# Side-chain swaps in a minibinder against a bacterial cupin

The binder covers a surface of a bacterial cupin made of two strand tryptophans, a neighbouring loop and part of a helix, with charged side chains scattered among them. The 64-residue minibinder meets this surface with its second and third helices.

Target sequence: MKTDDLIRLLDLAPLPGEGGYFRRTHEGPTDPNGRAAYSVIYYLLTPDQPRSQLHWLPIAETYHFYLGDPVEMLILEKGTSGRTLILGQDIGAGQQVQMQVPANCWHGSHLMEGGEFALLGTTMTPGYMDQDYRPADRAGLQRQFPNHAQLIQTLTGEI

Starting binder sequence: MISVAEILANVELMDKVLDAIMDGEENSLAYQMHFRVVEIKNGKGTPETEKELLEIYKKFVASQ

In silico complex, binder last:
């Protein structure tokens, strides 16, 4: 299956700033402050949009790997040295089909070299709002997480 | 008075701003500075963004 077919069939659009392609598929009832009880998206990484730029969210985000090639994710949590993991189908090799990024973390990801695409889903509870999103300060994150400086540079570059 | 450039060059302040985000202190002045700092550093700052940063910074200094 080609990436253009996935974009068309799933009605995906480019995600400005962060990168990749997405569509919100579900959301729960809205509270009095305008926040949905939950939100669900498709998220697609491709060779021409291979990165989710490092960003911060105040709410935990659960990732599901649906289809395609592996994705390396960087998670930068205060009080840690940072960590990486691989989203993918090869459970026997330690790849994860499901995981959660904690609230108040920076995270970003990229389609691993040679990959044709990665189709993911994410859920946030309560739901995502645009006002939550913070793009990364490369220099600041490199000072606090120096052992991941190269990957931070990769995930704060131009899309 | 302090310039936006001097605010952005202050490493200690920038680390406090980053810490406020990672601590989720959304009502703190340091947290409020972060959006403006990142927009300006990414070349997306406007005169209004810079004015807001200076105003928040002045409140932050006064609260020390």
């Amino acid at each position: 299956m080609k990436t253009d077919d996935l974009i068309r069939l799933l009605d995906l659009a480019p995600l400005p700033g962060e990168g990749g392609y997405f569509r919100r598929t579900h959301e729960g009832p809205t509270d009095p402050n305008g926040r949905a009880a939950y939100s669900v998206i498709y998220y697609l990484l491709t060779p021409d949009q291979p990165r989710s730029q490092l960003h911060w969210l105040p709410i935990a985000e659960t990732y599901h790997f649906y289809l395609g090639d592996p994705v390396e994710m960087l998670i930068l949590e205060k009080g840690t040295s940072g960590r990486t993991l691989i989203l993918g189908q090869d459970i026997g090799a330690g790849q994860q089909v499901q995981m959660q990024v904690p609230a108040n973390c920076w995270h970003g990801s990229h389609l691993m070299e040679g990959g044709e695409f990665a189709l993911l889903g994410t859920t946030m509870t309560p739901g995502y709002m645009d006002q939550d999103y913070r793009p990364a300060d490369r220099a600041g994150l490199q000072r606090q997480f120096p052992n991941h400086a190269q990957l931070i540079q990769t995930l704060t570059g131009e899309i | 008075m302090i310039s936006v450039a001097e605010i952005l060059a202050n490493v200690e302040l920038m680390d406090k701003v980053l810490d406020a985000i990672m601590d989720g202190e959304e009502n703190s002045l340091a947290y409020q500075m972060h959006f403006r700092v990142v927009e300006i550093k990414n070349g997306k700052g406007t005169p209004e963004t810079e004015k807001e940063l200076l105003e928040i910074y002045k409140k932050f200094v006064a609260s020390q």

All structures and binding effects described here are computed, and none has been measured. Each step makes one or two swaps in the template, meaning the best design so far.

## 1. Asp15→Ile and Asn42→Ser

Binder Asp15, on helix 2, forms a salt bridge with target Arg143, while Asn42, on helix 3, only grazes target Pro135 and Ala136. Together the swaps are predicted to destabilize the complex severely, and the template stays as it is. No reliable binding geometry emerges. Isoleucine cannot pair with arginine's charge, which is a plausible cause, although the step does not separate the two swaps.

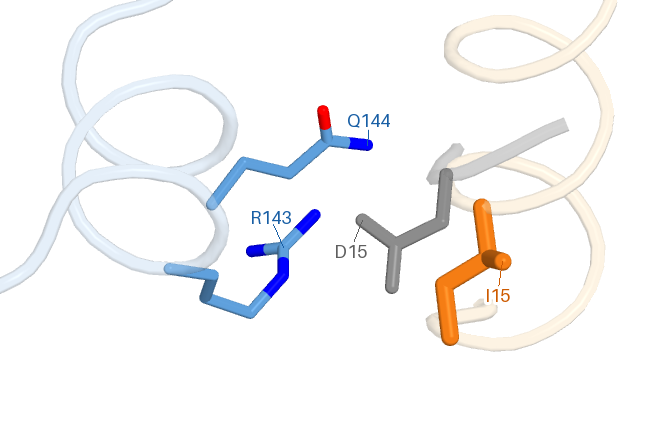
Asp15→Ile, overlaid on the template's pose near target Arg143 and Gln144, with the old side chain gray, the new one orange and target residues blue. Here and below, any dashes link polar atoms that lie close in one sampled model; only those that persist from model to model count as bonds in the text.

## 2. Ile21→Lys and Asp23→Gln

On helix 2, binder Ile21 rests against target Trp56 and Trp106 and makes a backbone hydrogen bond to Trp56. Binder Asp23 pairs with target Lys78. The predicted effect is strongly negative, and both swaps are dropped. The variant cannot be placed with confidence. Putting a charge against the tryptophans and removing a salt bridge could each contribute.

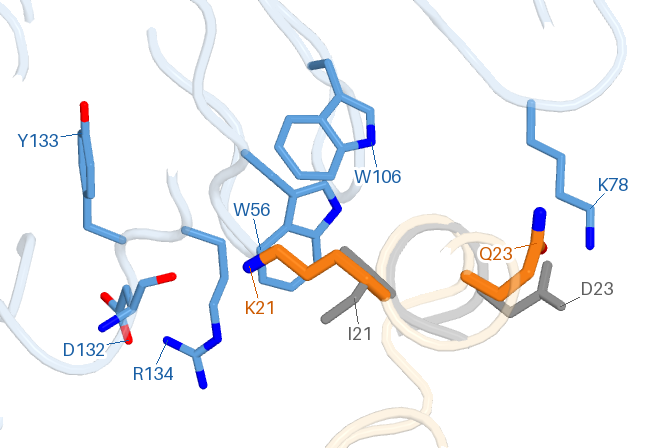
Ile21→Lys and Asp23→Gln, overlaid on the template's pose near target Trp56, Lys78, Trp106 and Arg134.

## 3. Lys41→Tyr

Binder Lys41 reaches from helix 3 to form a salt bridge with target Asp137. This swap alone is predicted to impair binding greatly, so lysine stays. There is no dependable model of the new contacts, but a neutral, stiff ring probably cannot replace a flexible positive partner for the aspartate.

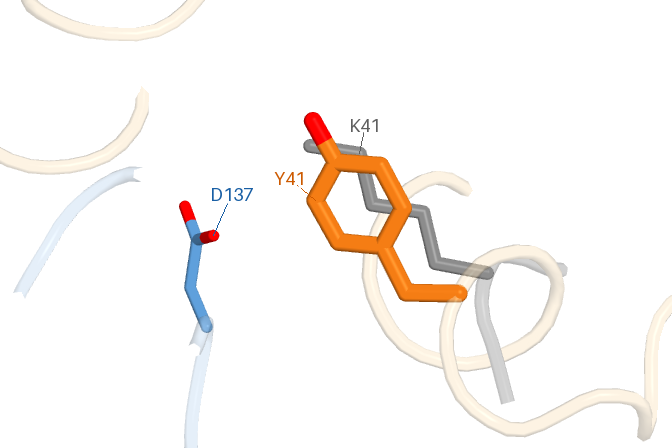
Lys41→Tyr beside target Asp137.

## 4. His34→Tyr

Binder His34, on helix 3, lies against target Trp106 and Arg134. Tyrosine is predicted to stabilize the complex, and it enters the template. The new ring still touches Trp106, meets target Asp137 in place of Arg134, and hydrogen-bonds to the target backbone at Pro135 and Asp137. Its greater reach likely lets the hydroxyl anchor the loop while the ring preserves aromatic packing.

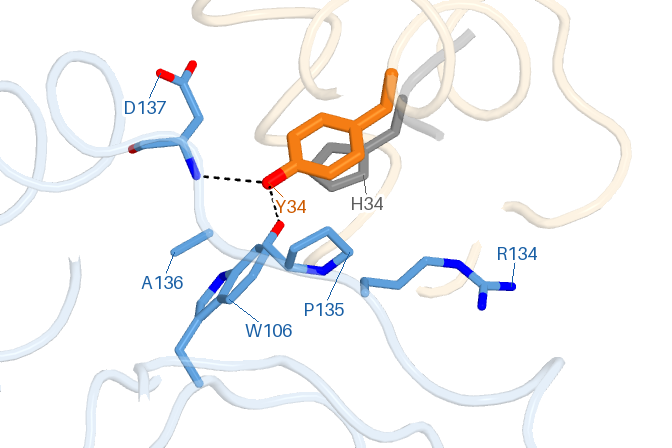
His34→Tyr with target Trp106 and the loop from Arg134 to Asp137.

## 5. Leu18→Phe and Glu26→Asp

Binder Leu18, on helix 2, nestles among target Trp106, Gly140, Leu141 and Gln144. Glu26, in a binder loop, just brushes target Pro58. The pair is predicted to be very harmful and is discarded. No convincing pose is found. Crowding by the phenyl ring seems the likelier cause, given how enclosed Leu18 is, but the loop swap cannot be excluded.

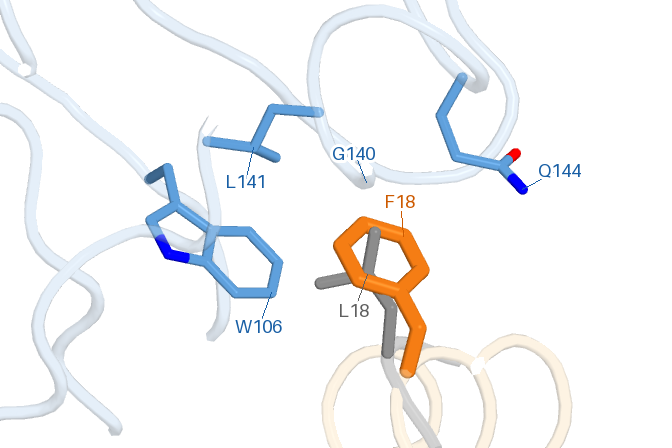
Leu18→Phe among target Trp106, Gly140, Leu141 and Gln144.

## 6. Asp15→Tyr and Met22→Leu

Binder Asp15 pairs with target Arg143, and Met22, further along helix 2, touches target Lys78, Trp106 and Phe145. Binding is predicted to be sharply impaired, leaving the template unchanged. The variant's position on the target is uncertain. The missing charge pair may be responsible, or branched leucine may fit poorly where flexible methionine lies.

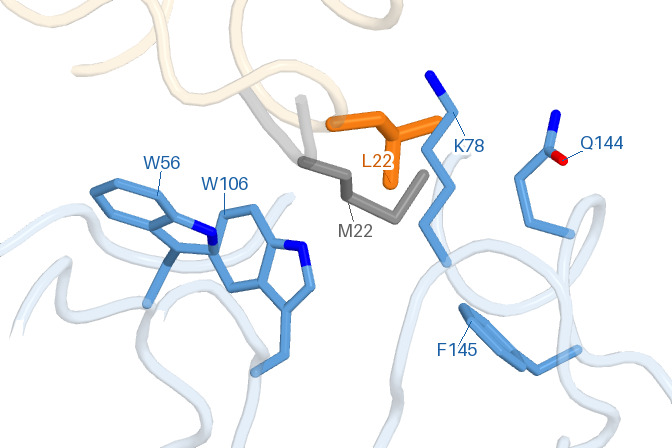
Met22→Leu near target Lys78, Trp106 and Phe145.

## 7. Val11→Glu and Ile21→Tyr

Binder Val11, on helix 2, leans on target Arg143, while Ile21 sits against the two target tryptophans. These swaps are predicted to destabilize the complex greatly, and neither is kept.

The modelled binder shifts. Glu11 finds no steady partner, and Tyr21 leaves the tryptophans for target Arg134, Pro135 and Asp137. Binder Asp15 and Met22 pick up contacts, but Leu18 loses its hold on target Trp106, Leu141 and Gln144. The tyrosine may be too large for the original site, and the new contacts apparently do not repay the lost packing.

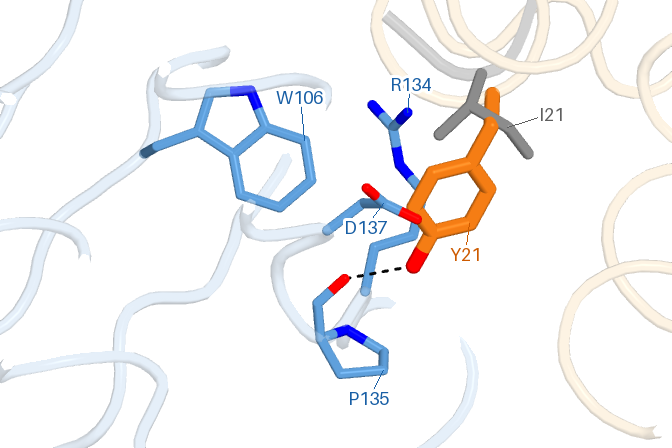
Ile21→Tyr near target Trp106, Arg134, Pro135 and Asp137, with the old binder overlaid on the new pose.

## 8. Ile21→Ala

This swap trims the binder side chain that touches target Trp56 and Trp106 to a methyl group. Its predicted effect is strongly negative, and isoleucine remains. The variant has no trustworthy pose. Since alanine retains the same backbone groups, the result suggests that side-chain packing against the tryptophans is what matters here.

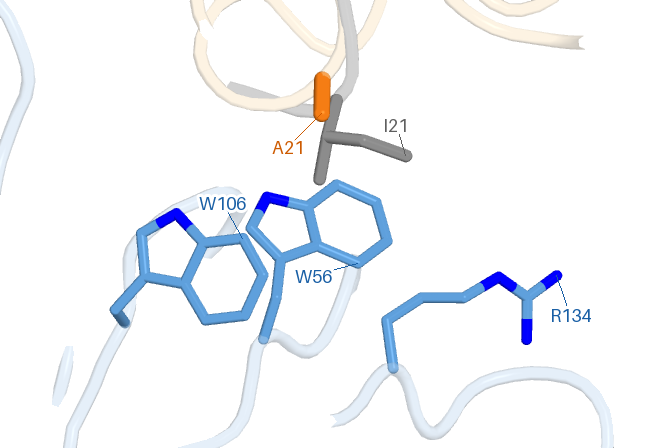
Ile21→Ala facing target Trp56, Trp106 and Arg134.

## 9. Asp15→Leu

Binder Asp15, the salt-bridge partner of target Arg143, gives way to a nonpolar residue of similar shape. Leucine is predicted to be very harmful and is not adopted. Its contacts cannot be assigned reliably. This isolated swap supports the inference that Arg143 needs a negative partner, in keeping with the isoleucine and tyrosine variants.

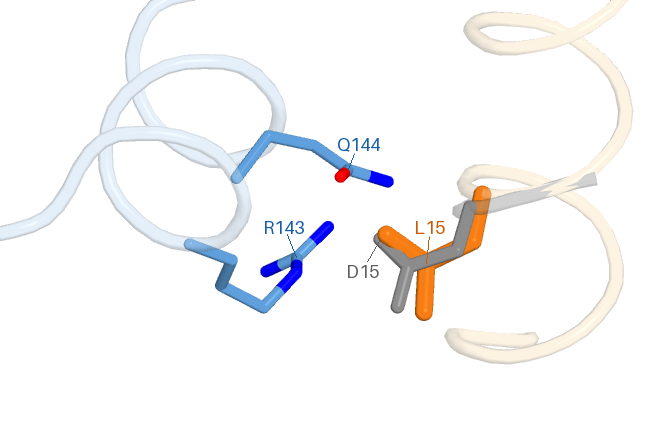
Asp15→Leu beside target Arg143 and Gln144.

## 10. Met22→Ser

Binder Met22 spans target Lys78, Trp106 and Phe145. Serine is predicted to be harmless but brings no clear gain, so the template keeps methionine. Ser22 still touches Lys78, loses Phe145 and makes a hydrogen bond to Trp106. That bond may roughly offset the lost nonpolar contact.

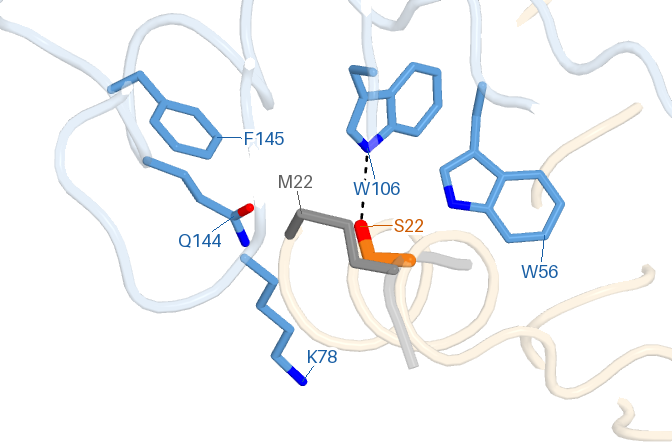
Met22→Ser near target Lys78, Trp106 and Phe145.

## 11. Ile21→Arg and Tyr34→Trp

Binder Ile21 contacts both target tryptophans, and Tyr34 links target Trp106 to the backbone of Pro135 and Asp137. The combination is predicted to impair binding severely and is set aside. No well-defined complex results. Arginine brings charge to a nonpolar contact, while tryptophan adds bulk and lacks tyrosine's hydroxyl, so either could be at fault.

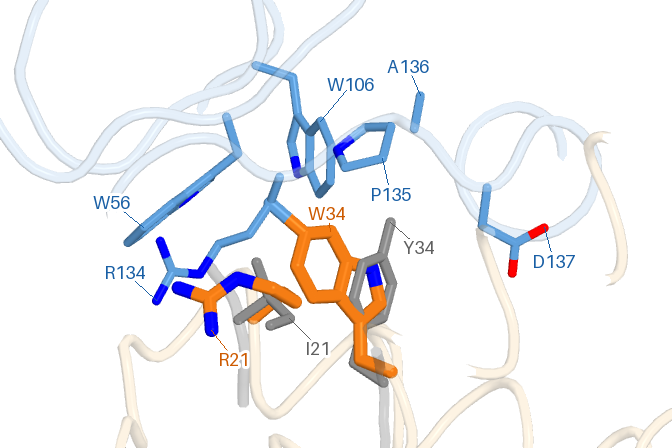
Ile21→Arg and Tyr34→Trp with target Trp56, Trp106 and the loop from Arg134 to Asp137.

## 12. Tyr31→Glu

Binder Tyr31, on helix 3, touches target Trp56 in the starting design, but in the current template it lies against target Arg134 and hydrogen-bonds to it. Glutamate is predicted to improve binding greatly and joins Tyr34 in the template. Glu31 forms a salt bridge with Arg134. A full negative charge probably suits this arginine better than a neutral ring and hydroxyl do.

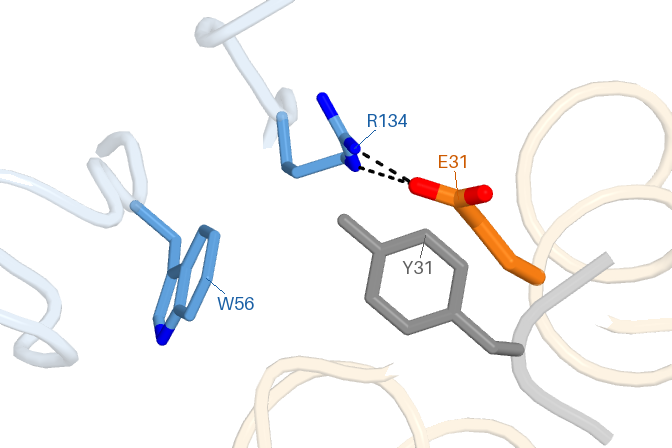
Tyr31→Glu near target Trp56 and Arg134.

## 13. Tyr34→His

Binder Tyr34 touches target Trp106 and Asp137 and bonds to the backbone of Pro135 and Asp137. Restoring histidine, now alongside Glu31, has a negative predicted effect, so tyrosine stays. His34 keeps only the hydrogen bond to Pro135. Added packing of binder Glu31 against target Arg134, and of binder Phe35 against Pro135, does not appear to compensate. As in step 4, tyrosine's reach seems to matter.

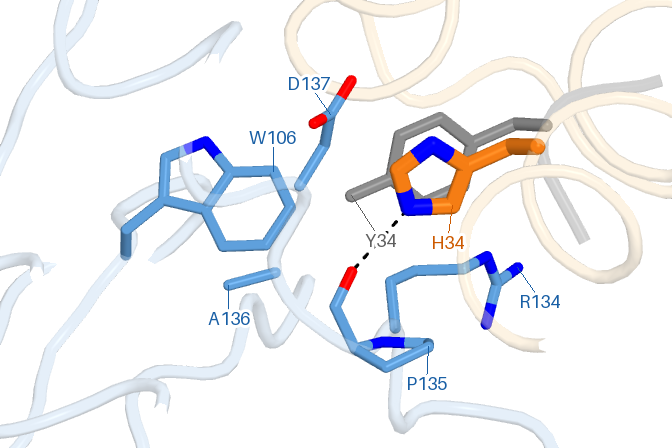
Tyr34→His with target Trp106, Pro135 and Asp137.

## 14. Ile21→Trp and Val38→Tyr

Binder Ile21 now touches target Arg134 as well as Trp56 and Trp106, and Val38, on helix 3, rests on target Pro135. The two swaps are predicted to destabilize the complex badly, and the template is unchanged. No credible pose is obtained. Both add considerable bulk, which may keep the helices from settling onto the target.

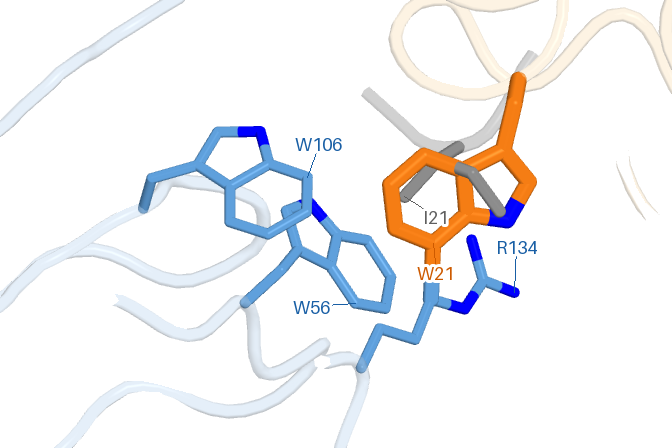
Ile21→Trp facing target Trp56, Trp106 and Arg134.

## 15. Met22→Ser and Phe35→Met

Binder Met22 contacts target Lys78, Trp106 and Phe145, while Phe35, on helix 3, lies against target Arg134. The pair is predicted to be helpful, and both swaps enter the template.

Ser22 again touches Lys78 and hydrogen-bonds to Trp106. Met35 reaches target Pro135 as well as Arg134, and binder Ile21 regains its backbone hydrogen bond to target Trp56. Flexible methionine may follow the loop better than a rigid ring. Serine's neutral result in step 10 hints that Met35 contributes, but the template has changed since then, so the credit belongs to the pair.

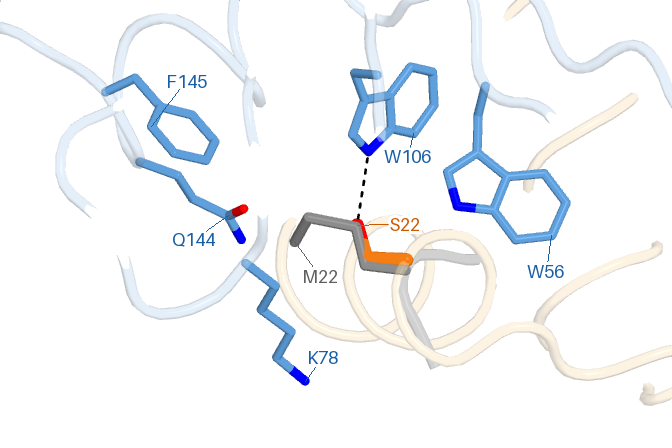
Met22→Ser among target Trp56, Lys78, Trp106 and Phe145.

## 16. Ile21→Leu

Binder Ile21 touches target Trp56, Trp106 and Arg134, with a backbone hydrogen bond to Trp56. Its isomer leucine is predicted to impair binding and is not kept. Leu21 retains all the same partners, while Arg134 loses contact with binder Met35 and gains it with Tyr34. These contacts do not clearly explain the loss, though the different branching may alter the fit.

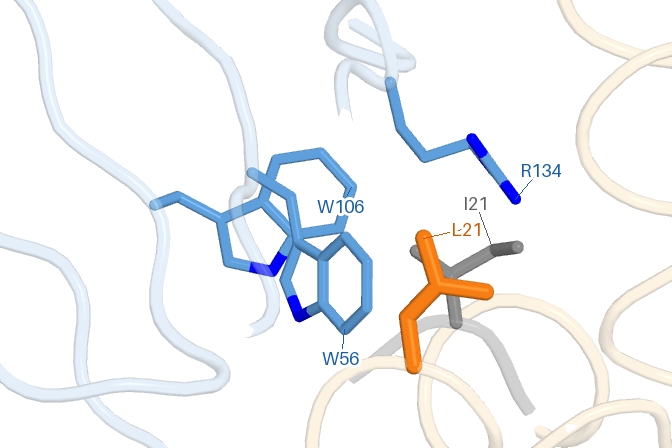
Ile21→Leu against target Trp56, Trp106 and Arg134.

## What this target wants from a binder

The best design is the template from step 15, carrying Met22→Ser, Tyr31→Glu, His34→Tyr and Phe35→Met. It is predicted to bind far better than the starting design, with a confidently modelled interface.

Final binder sequence: MISVAEILANVELMDKVLDAISDGEENSLAEQMYMRVVEIKNGKGTPETEKELLEIYKKFVASQ

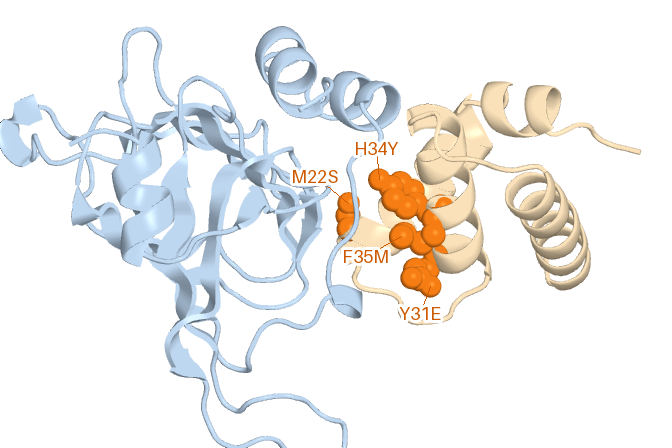
The final complex, with the target pale blue, the binder pale orange and the side chains that differ from the start as orange spheres.

The predictions favor a closely fitted aliphatic centre on binder helix 2, with Leu18 between target Trp106 and the target helix, and Ile21 against both tryptophans. Binder position 22 accepts methionine or a small hydrogen-bonding serine. On helix 3 they favor Tyr34, which bonds to the target's loop backbone, with Met35 (adopted together with Ser22) and Val38 covering target Pro135.

Around this centre they favor complementary charges: binder Asp15, Glu31 and Lys41 opposite target Arg143, Arg134 and Asp137, respectively. Binder Asp23 also pairs with target Lys78, though no swap tests it alone.

The predictions argue against giving up the charges at binder positions 15 and 41, returning position 34 to histidine, or replacing Ile21, even with leucine. Larger aromatic residues at binder positions 18, 21, 34 and 38 also look unfavorable, although that evidence comes only from paired swaps.